# Shaping an antibody Fv against a LytTR family regulator

The binder covered a surface of short strands, their connecting loops and one end of a helix, where charged side chains lay among aromatic and small ones. That surface belonged to a LytTR family transcriptional regulator from Neolewinella, possibly a single domain of it.

Target sequence: MAFQSGQLTITSDPRSPDPRRDRIYVHYKKRMTRIMTSEIRYVEANRAYCHLVTTDGREFTLSLSLGALERQLPQGNIIRIHRSYLANVLHIDGIGDKALRTGKKTLPLSRNCREELFRRIRVIGKG

Starting Fv, heavy and light chains: VH: EVQLVESGGGLVQPGGSLRLSCAASGYTFSTYAINWVRQAPGKGLEWVGWINPRWKITTYAADFKRRFTFSLDTSKSTAYLQMNSLRAEDTAVYYCAKPPSDEPPYDGNVEVWGQGTLVTVSS VL: DIQMTQSPSSLSASVGDRVTITCSASQDVEEAVNWYQQKPGKAPKVLIYFADDLESGVPSRFSGSGSGTDFTLTISSLQPEDFATYYCQQFYSNPETFGQGTKVEIK

Structure prediction before any mutation:
């Protein structure tokens, strides 16, 4: 470990937690509840409501549209896969032609969203 | 075939109460929300609110929160709108509507409306 | 609340005319807008989902467009059965809100 006299320059460590990027807080059951973005499996929409499902099985119903939620989510691994769904790329277990699998759940995958999804993942053997 | 049928409308005095029913058939009732929308004679459409049995939530437009209550009887595939402290401005045709399916596959899923039931609030 | 303002409130048109109805949202609603047709004494019928997605069984002369705050319903060649009142609706945020309606009448 070296100490430099005079000026100490501290650069951001990309591995350091950033609470504006790695978590969200939602109003749920009369309180603000923290959800780590890595724990989000997928989001399902119905009109002006979203149902957010975590990897450990917690479910949150949020009073906002999917688009509004998408805009408030940190940039990262949670992406639009269908007009009614967001999915966390970290938790996608299989990708088919018109659907994807995340855990035991099968979600629809639109053509436009499929192309964007493939830009975000490494596929072995694809020419 | 998905169908919704409203009933329970009629004439009621100001300050009175009335319960509307929305009988559903042709789909798994417990998995879909029911929207309530009303239309006063000669006027436009007004959202009253909705109930979602799967997500176990209810939401009312602000004007109705304290006077109207949604409920369900899943054994009869029926949604209810309980209206209390009725006023003349509550006179309207009341509709229930089921949103499109949110289960895969989504092709061919449509929003379905009932035919409406008239509520008249008059002395 | 998000206000939906339709224009015009009414119009008179002839069979075969191109009819355009606009809907303006008081804030950004993305594409979360539906269009409905209603005939006297009947329930509303959805024509367009999500600004531009034509409902199954709806004639192709109907089309929708728009995003953000400005939306348009177009009837490319008006037919006798199209004389009705048309509503836009946002479902971006609660409460869901409808435009005041546009009555399309025969001239």
């Amino acid at each position: 470990m070296a100490f430099q006299s005079g000026q100490l320059t501290i650069t951001s460590d990309p591995r350091s937690p950033d609470p504006r990027r790695d978590r969200i807080y939602v109003h749920y059951k009369k309180r603000m509840t923290r959800i780590m973005t890595s724990e989000i499996r997928y989001v399902e929409a119905n009109r002006a409501y979203c149902h957010l499902v975590t990897t450990d099985g917690r479910e949150f119903t949020l009073s906002l549209s999917l688009g509004a939620l998408e805009r408030q989510l940190p940039q990262g691994n949670i992406i639009r896969i269908h007009r009614s769904y967001l999915a966390n790329v970290l938790h996608i277990d299989g990708i088919g032609d018109k659907a994807l699998r995340t855990g035991k759940k099968t979600l629809p995958l639109s053509r436009n969203c499929r192309e964007e999804l493939f830009r975000r993942i490494r596929v072995i053997g694809k020419g | 075939e998905v169908q919704l049928v409203e009933s329970g409308g009629g004439l009621v005095q100001p300050g009175g109460s009335l319960r509307l029913s929305c009988a559903a058939s042709g789909y798994t009732f417990s998995t879909y929300a029911i929207n309530w929308v009303r239309q006063a004679p000669g006027k436009g459409l007004e959202w009253v609110g909705w109930i979602n049995p799967r997500w176990k939530i209810t939401t009312y437009a602000a004007d109705f929160k304290r006077r109207f209550t949604f409920s369900l009887d899943t054994s009869k595939s029926t949604a209810y709108l309980q209206m209390n402290s009725l006023r003349a401005e509550d006179t309207a045709v009341y509709y229930c509507a089921k949103p499109p399916s949110d289960e895969p596959p989504y092709d061919g899923n449509v929003e379905v409306w009932g035919q409406g039931t008239l509520v008249t609030v008059s002395s | 609340d998000i206000q939906m303002t339709q224009s015009p409130s009414s119009l008179s048109a002839s069979v075969g005319d191109r009819v355009t109805i606009t809907c303006s949202a008081s804030q950004d609603v993305e594409e979360a807008v539906n269009w409905y047709q209603q005939k006297p004494g009947k329930a509303p019928k959805v024509l367009i989902y999500f600004a531009d997605d034509l409902e199954s069984g709806v004639p192709s002369r109907f089309s929708g467009s728009g995003s953000g705050t400005d939306f348009t319903l177009t009837i490319s060649s008006l037919q006798p059965e199209d004389f009705a009142t048309y509503y836009c609706q946002q479902f971006y945020s609660n409460p869901e809100t409808f435009g005041q309606g546009t009555k399309v009448e025969i001239k």

Every structure here was a computer model, and every outcome a prediction drawn from such models, not a measurement. Numbering runs sequentially along each chain and follows no antibody scheme. In each round, a script made swaps in the current lead, initially the starting Fv.

## 1. Light-chain p.Glu30Leu

Light-chain Glu30, in CDR-L1, rested against the target's helical Gly67. The swap to leucine yielded a binder predicted to grip less firmly than the current lead, and it was dropped.

The variant could not be placed reliably on the target. With the target's Arg71 nearby, this site probably suited a carboxylate better than a hydrocarbon.

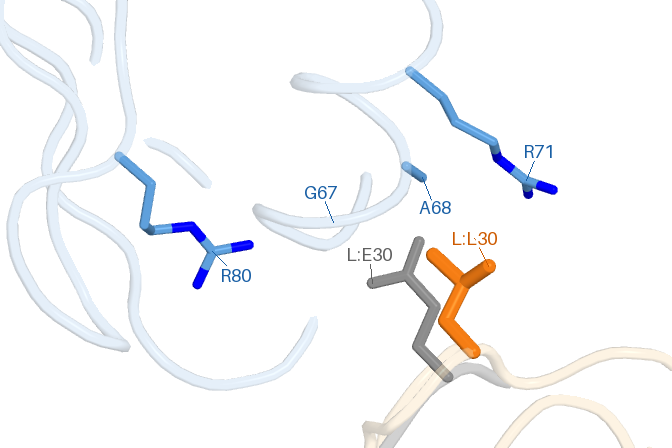
Light-chain p.Glu30Leu is shown near the target's Gly67, Ala68 and Arg71, with the old side chain gray, the new one orange and target residues blue. Here and below, any dashes link polar atoms that lie close in one sampled model; some don't hold up in repeat predictions, and the text doesn't count them.

## 2. Heavy-chain p.Trp55Arg

Heavy-chain Trp55, in CDR-H2, lay across the target's Glu44, Ala45, Asn46, Tyr49, Cys50 and His51. For p.Trp55Arg, the model expected binding to fall, so tryptophan stayed.

No dependable pose emerged. Arginine might in principle pair with the target's Glu44, but a flexible, charged chain was probably a poor substitute for a broad, rigid ring covering these strands.

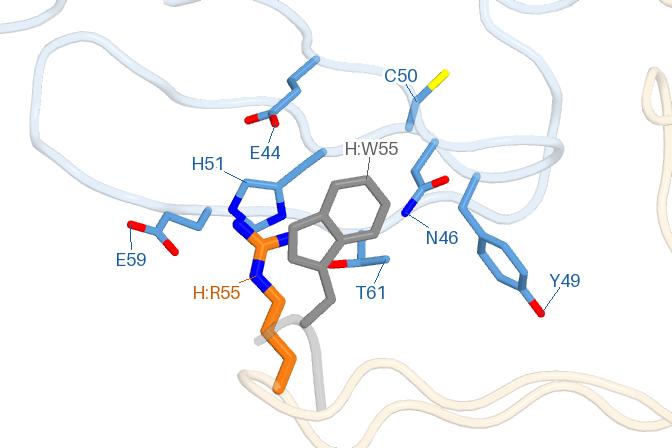
Heavy-chain p.Trp55Arg is overlaid on the earlier pose near the target's Glu44, Asn46, Tyr49 and His51.

## 3. Light-chain p.Asp28Asn, p.Glu30Leu and p.Tyr92Phe

Light-chain Asp28 had no lasting target contact, Glu30 met the target's Gly67, and Tyr92, in CDR-L3, leaned on its Ser65. With all three swaps present, the binder's hold was predicted to loosen, and none was kept.

The binding geometry was uncertain. Two negative charges and a hydroxyl had gone, but p.Glu30Leu had already been unfavorable alone, so the other swaps could not be judged.

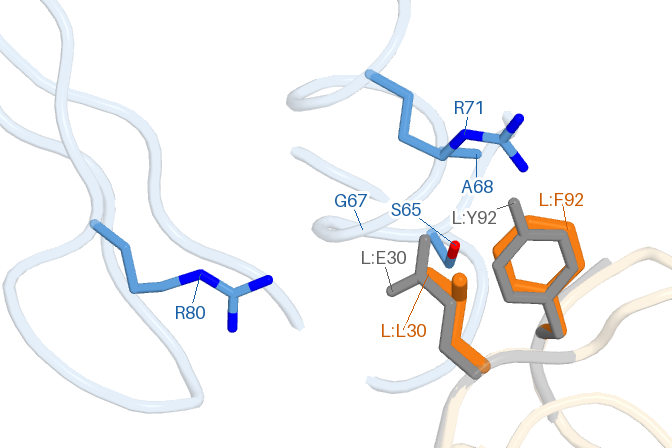
Light-chain p.Tyr92Phe and p.Glu30Leu are overlaid on the earlier pose beside the target's Ser65, Gly67 and Arg71.

## 4. Heavy-chain p.Tyr106His and light-chain p.Asn94Tyr

Heavy-chain Tyr106, in CDR-H3, sat against the target's Pro108, while light-chain Asn94 only brushed its Ala48, Tyr49 and Ser63. The binder bearing both swaps was predicted to stick worse than the current lead and was set aside.

The model settled on no clear arrangement. Histidine may have covered the proline less well, or the new tyrosine may have crowded its neighbors.

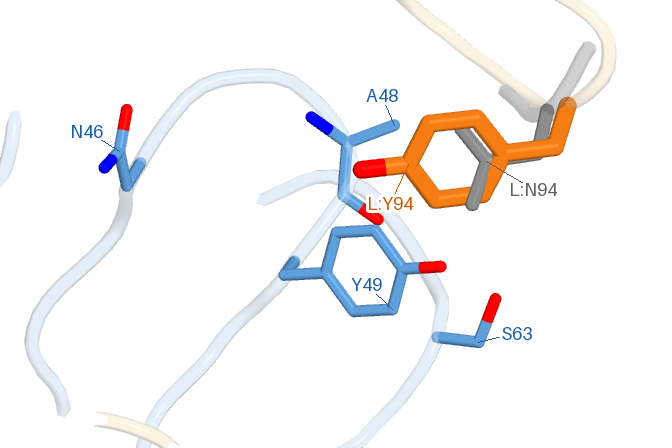
Light-chain p.Asn94Tyr is overlaid on the earlier pose near the target's Ala48, Tyr49 and Ser63.

## 5. Heavy-chain p.Asp102Gln

Heavy-chain Asp102, in CDR-H3, made a backbone hydrogen bond to the target's Tyr85. Glutamine here was a predicted improvement, and the variant became the current lead.

Gln102 hydrogen-bonded to the target's Ser84 and Ala45 backbone and lay against Tyr85. Elsewhere, heavy-chain Tyr106 gained contacts with the target's Thr106 and Leu107, and light-chain Phe91 formed a backbone-to-backbone hydrogen bond with its Ala48. A longer, neutral side chain probably reached further while avoiding repulsion from the target's Glu44.

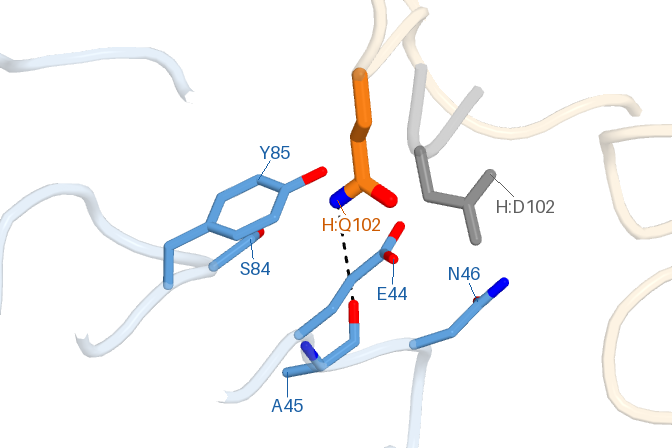
Heavy-chain p.Asp102Gln is shown among the target's Glu44, Ala45, Ser84 and Tyr85.

## 6. Light-chain p.Glu30Leu and p.Asn94Val

In the current lead, light-chain Glu30 touched the target's Gly67, Ala68 and Arg71, formed a salt bridge with that arginine, and hydrogen-bonded to Ser65 and the Ala68 backbone. Light-chain Asn94 hydrogen-bonded to the target's Tyr49. The predicted verdict on these two swaps was a loss, and both were discarded.

No trustworthy complex was obtained. Neither leucine nor valine can make side-chain hydrogen bonds, a likely explanation, though valine's share remained unknown.

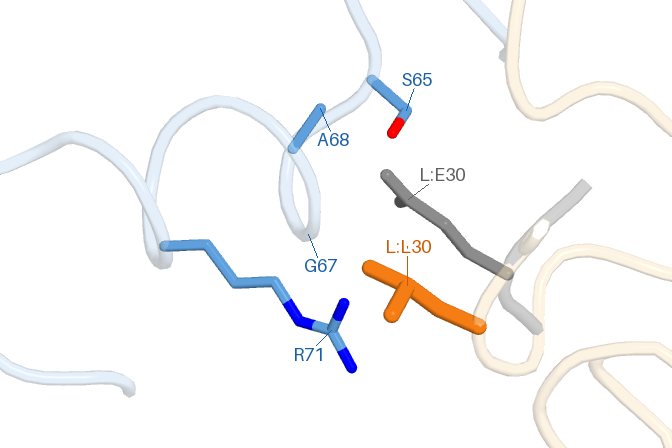
Light-chain p.Glu30Leu is shown beside the target's Ser65, Gly67, Ala68 and Arg71.

## 7. Light-chain p.Tyr49Arg and p.Phe50Leu

Light-chain Tyr49, in the framework, and Phe50, in CDR-L2, both pressed against the target's Arg83. These swaps yielded a binder predicted to grip far less firmly, leaving the current lead in place.

Its position on the target was unresolved. Aromatic faces interact favorably with arginine, and this pair of swaps removed two while introducing a like charge. Either effect could have contributed.

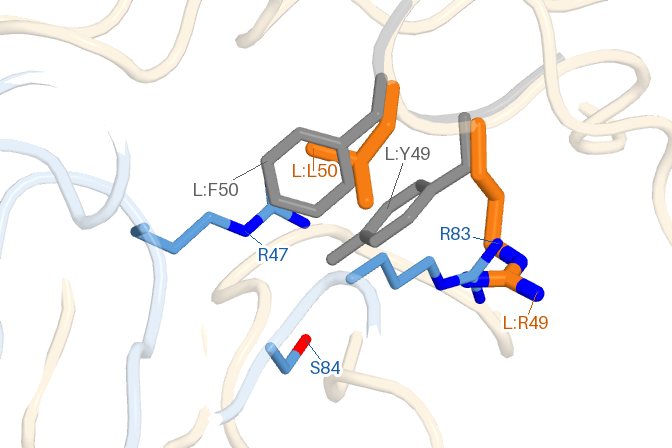
Light-chain p.Phe50Leu and p.Tyr49Arg are overlaid on the earlier pose near the target's Arg47, Arg83 and Ser84.

## 8. Heavy-chain p.Pro105Phe and light-chain p.Tyr92Asn

Heavy-chain Pro105, in CDR-H3, had no consistent partner, and light-chain Tyr92 rested on the target's Ser65. For this pair, the model expected binding to rise, and both swaps were carried forward.

Phe105 settled against the target's Ala99 and Thr106, while Asn92 only grazed its Ala48 and Ser65. Heavy-chain Pro104 shifted from the target's Thr106 to Pro108, and heavy-chain Tyr106 lost its recently gained contacts. The phenyl ring plausibly buried more nonpolar surface, but this round could not divide the credit.

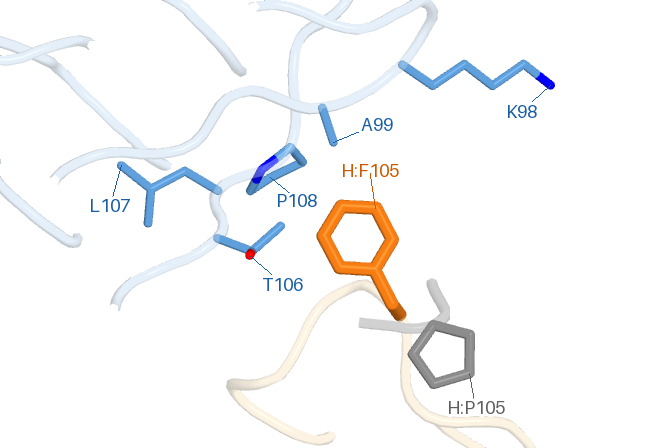
Heavy-chain p.Pro105Phe is shown by the target's Ala99, Thr106, Leu107 and Pro108.

## 9. Heavy-chain p.Pro99Leu and light-chain p.Phe91Tyr

Heavy-chain Pro99, in CDR-H3, scarcely reached the target's Arg47, which light-chain Phe91, in CDR-L3, already contacted. With both swaps present, the hold was predicted to tighten, making this the current lead.

Leu99 and Tyr91 both packed against that arginine, although light-chain Glu96 lost its packing there. Heavy-chain Gln102 gained packing on the target's Tyr85, and light-chain Tyr49 on its Arg83. Together, the swaps may have enclosed Arg47 more snugly.

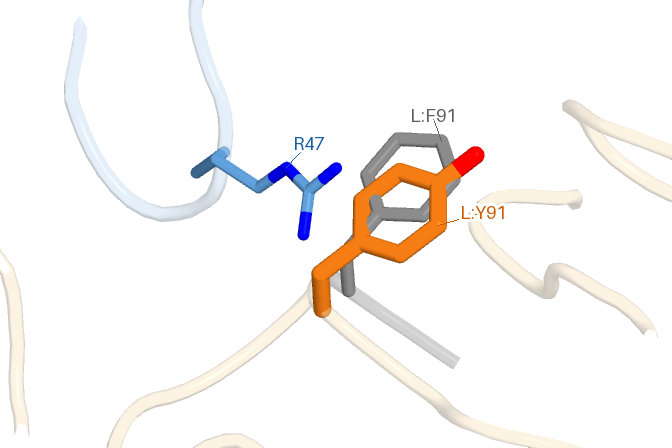
Light-chain p.Phe91Tyr is shown next to the target's Arg47.

## 10. Light-chain p.Asn92Tyr

Light-chain Asn92 made only glancing contact with the target's Ala48 and Ser65. The binder bearing the original tyrosine again was predicted to stick worse than the current lead, so asparagine remained.

Tyr92 lay against the target's Ser65 and hydrogen-bonded to Arg71, but light-chain Glu30 lost its hydrogen bond to Ser65. The ring may have intruded on this polar network, costing more than its own contacts supplied.

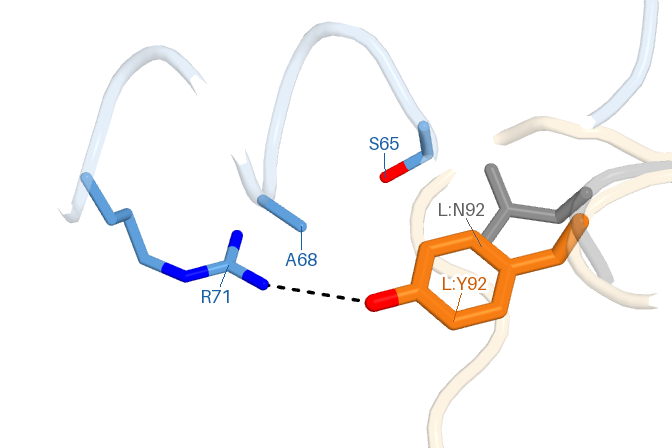
Light-chain p.Asn92Tyr is shown near the target's Ser65, Ala68 and Arg71.

## 11. Heavy-chain p.Thr31Leu with light-chain p.Glu30Asp and p.Val33Leu

Heavy-chain Thr31, in CDR-H1, and light-chain Val33, in CDR-L1, had no regular target contacts. Light-chain Glu30 bonded to the target's Ser65 and Arg71. The three swaps brought essentially no predicted change, and the current lead stood.

Neither leucine engaged the target. Asp30 kept the Arg71 salt bridge without the Ser65 hydrogen bond, suggesting that charge mattered more than length here, unless the other swaps masked a cost.

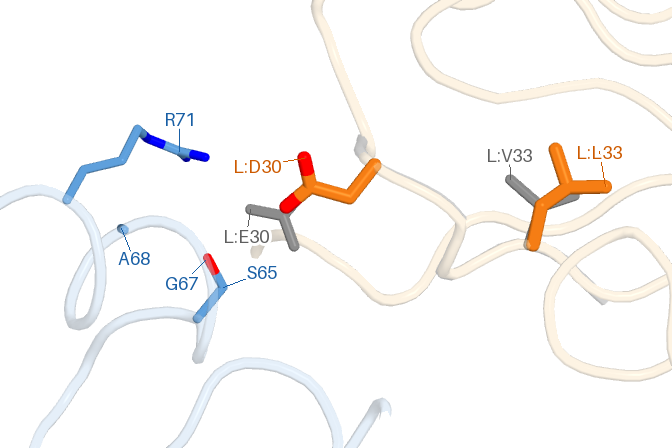
Light-chain p.Glu30Asp and p.Val33Leu are shown with the target's Ser65, Gly67, Ala68 and Arg71.

## 12. Heavy-chain p.Phe105Thr with light-chain p.Tyr91Arg and p.Asn92Ile

Heavy-chain Phe105 covered the target's Ala99, light-chain Tyr91 flanked its Arg47, and light-chain Asn92 skimmed its Ala48 and Ser65. The predicted verdict was a large loss, and all three swaps were rejected.

The model offered no credible placement. Arg91 probably faced repulsion from the target's Arg47, while threonine offered less surface than phenylalanine and isoleucine was nonpolar in a polar setting. No single swap could be blamed.

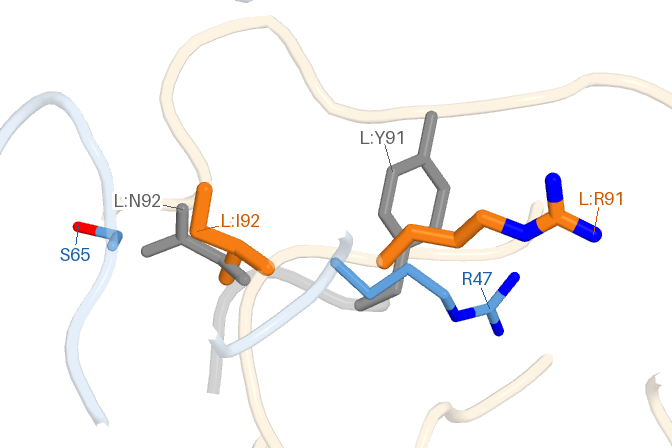
Light-chain p.Tyr91Arg and p.Asn92Ile are shown near the target's Arg47 and Ser65.

## 13. Heavy-chain p.Leu99Ile

Heavy-chain Leu99 lay along the target's Arg47. The swap yielded a binder predicted to grip about as firmly, and leucine was retained.

Isoleucine made the same contact, suggesting that aliphatic bulk counted for more than its branching.

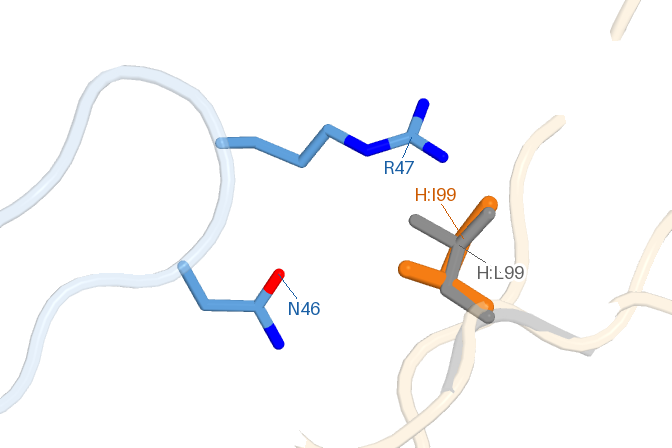
Heavy-chain p.Leu99Ile is shown beside the target's Asn46 and Arg47.

## 14. Light-chain p.Asp53Glu

Light-chain Asp53, in CDR-L2, formed a salt bridge with the target's Arg83. For p.Asp53Glu, the model expected binding to hold roughly steady, so the current lead was unchanged.

Glu53 preserved the bridge and added packing against the arginine, while light-chain Tyr49 lost its own. The exchange apparently evened out.

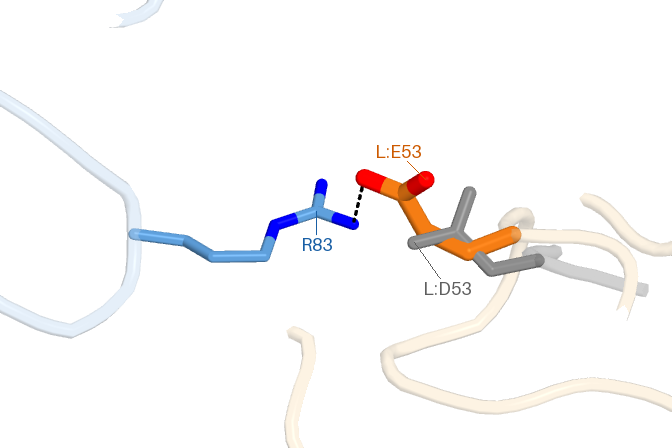
Light-chain p.Asp53Glu is shown with the target's Arg83.

## 15. Heavy-chain p.Asn52Asp and p.Gln102Ile with light-chain p.Val33Leu

Heavy-chain Asn52, in CDR-H2, just reached the target's Asn46, and heavy-chain Gln102 rested on its Ser84 and Tyr85. Light-chain Val33 had no stable contact. With these swaps present, the hold was predicted to tighten, and all three were kept.

Asp52 hydrogen-bonded to the target's Asn46, Ile102 packed against Glu44 and Asn46, and Leu33 still had no steady partner. Light-chain Glu30 gained a hydrogen bond to the target's Gly67 backbone. Salt bridges were lost from heavy-chain Arg54 to Glu44, heavy-chain Glu111 to Arg47, and light-chain Glu30 to Arg71. A closer fit around Asn46 may have outweighed these losses, though no swap was isolated.

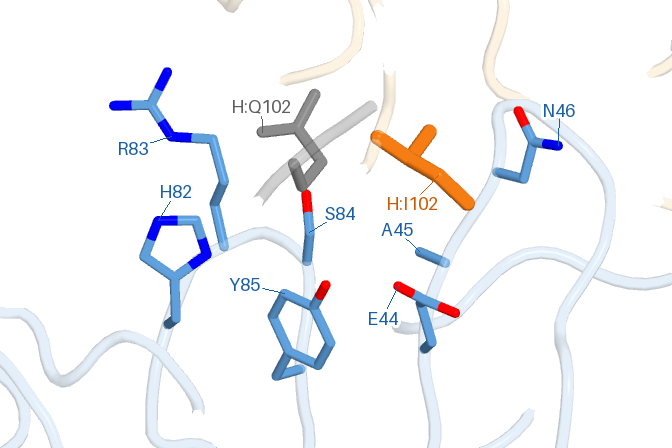
Heavy-chain p.Gln102Ile is shown among the target's Glu44, Asn46, Ser84 and Tyr85.

## What the target asked of a binder

The design from round 15 was the best overall, predicted to bind far better than the start, with a confidently modeled interface. It carried heavy-chain p.Asn52Asp, p.Pro99Leu, p.Asp102Ile and p.Pro105Phe, and light-chain p.Val33Leu, p.Phe91Tyr and p.Tyr92Asn.

Final Fv: VH: EVQLVESGGGLVQPGGSLRLSCAASGYTFSTYAINWVRQAPGKGLEWVGWIDPRWKITTYAADFKRRFTFSLDTSKSTAYLQMNSLRAEDTAVYYCAKLPSIEPFYDGNVEVWGQGTLVTVSS VL: DIQMTQSPSSLSASVGDRVTITCSASQDVEEALNWYQQKPGKAPKVLIYFADDLESGVPSRFSGSGSGTDFTLTISSLQPEDFATYYCQQYNSNPETFGQGTKVEIK

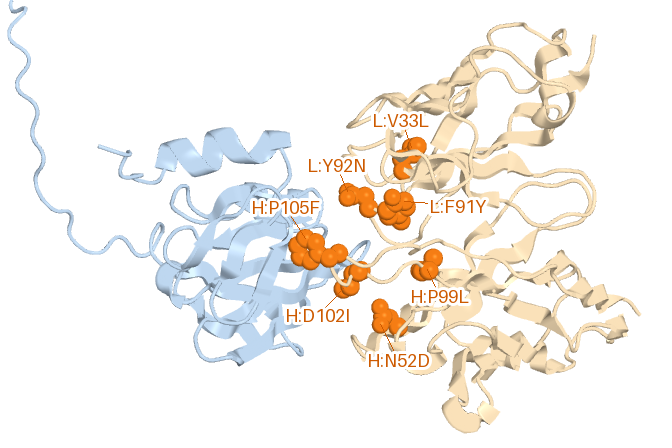
The final complex is shown with the target pale blue, the binder pale orange and side chains differing from the start as orange spheres.

On the strands spanning the target's Glu44 to His51, the predictions favored broad cover from heavy-chain Trp55 and an uncharged residue at heavy-chain 102. Heavy-chain Trp50 and Ile57 added packing, while heavy-chain Asp52 hydrogen-bonded to Asn46, and heavy-chain Thr59 and light-chain Asn94 to Tyr49. The target's Ala99 and Thr106 to Pro108 accommodated the nonpolar ring of heavy-chain Phe105.

For the target's Arg47 and Arg83, the favored designs combined packing with an acidic partner. Arg47 had leucine or isoleucine at heavy-chain 99, plus light-chain Tyr91 and Glu96. Arg83 had light-chain Phe50 and either acid at light-chain 53. Near the target's Ser65 and Arg71, the predictions favored an acid at light-chain 30 and asparagine over tyrosine at light-chain 92, with light-chain Asp28 supplying the final salt bridge.

They disfavored leucine at light-chain 30, arginine in place of heavy-chain Trp55, and combinations that traded aromatic rings for positive charges beside the target's arginines.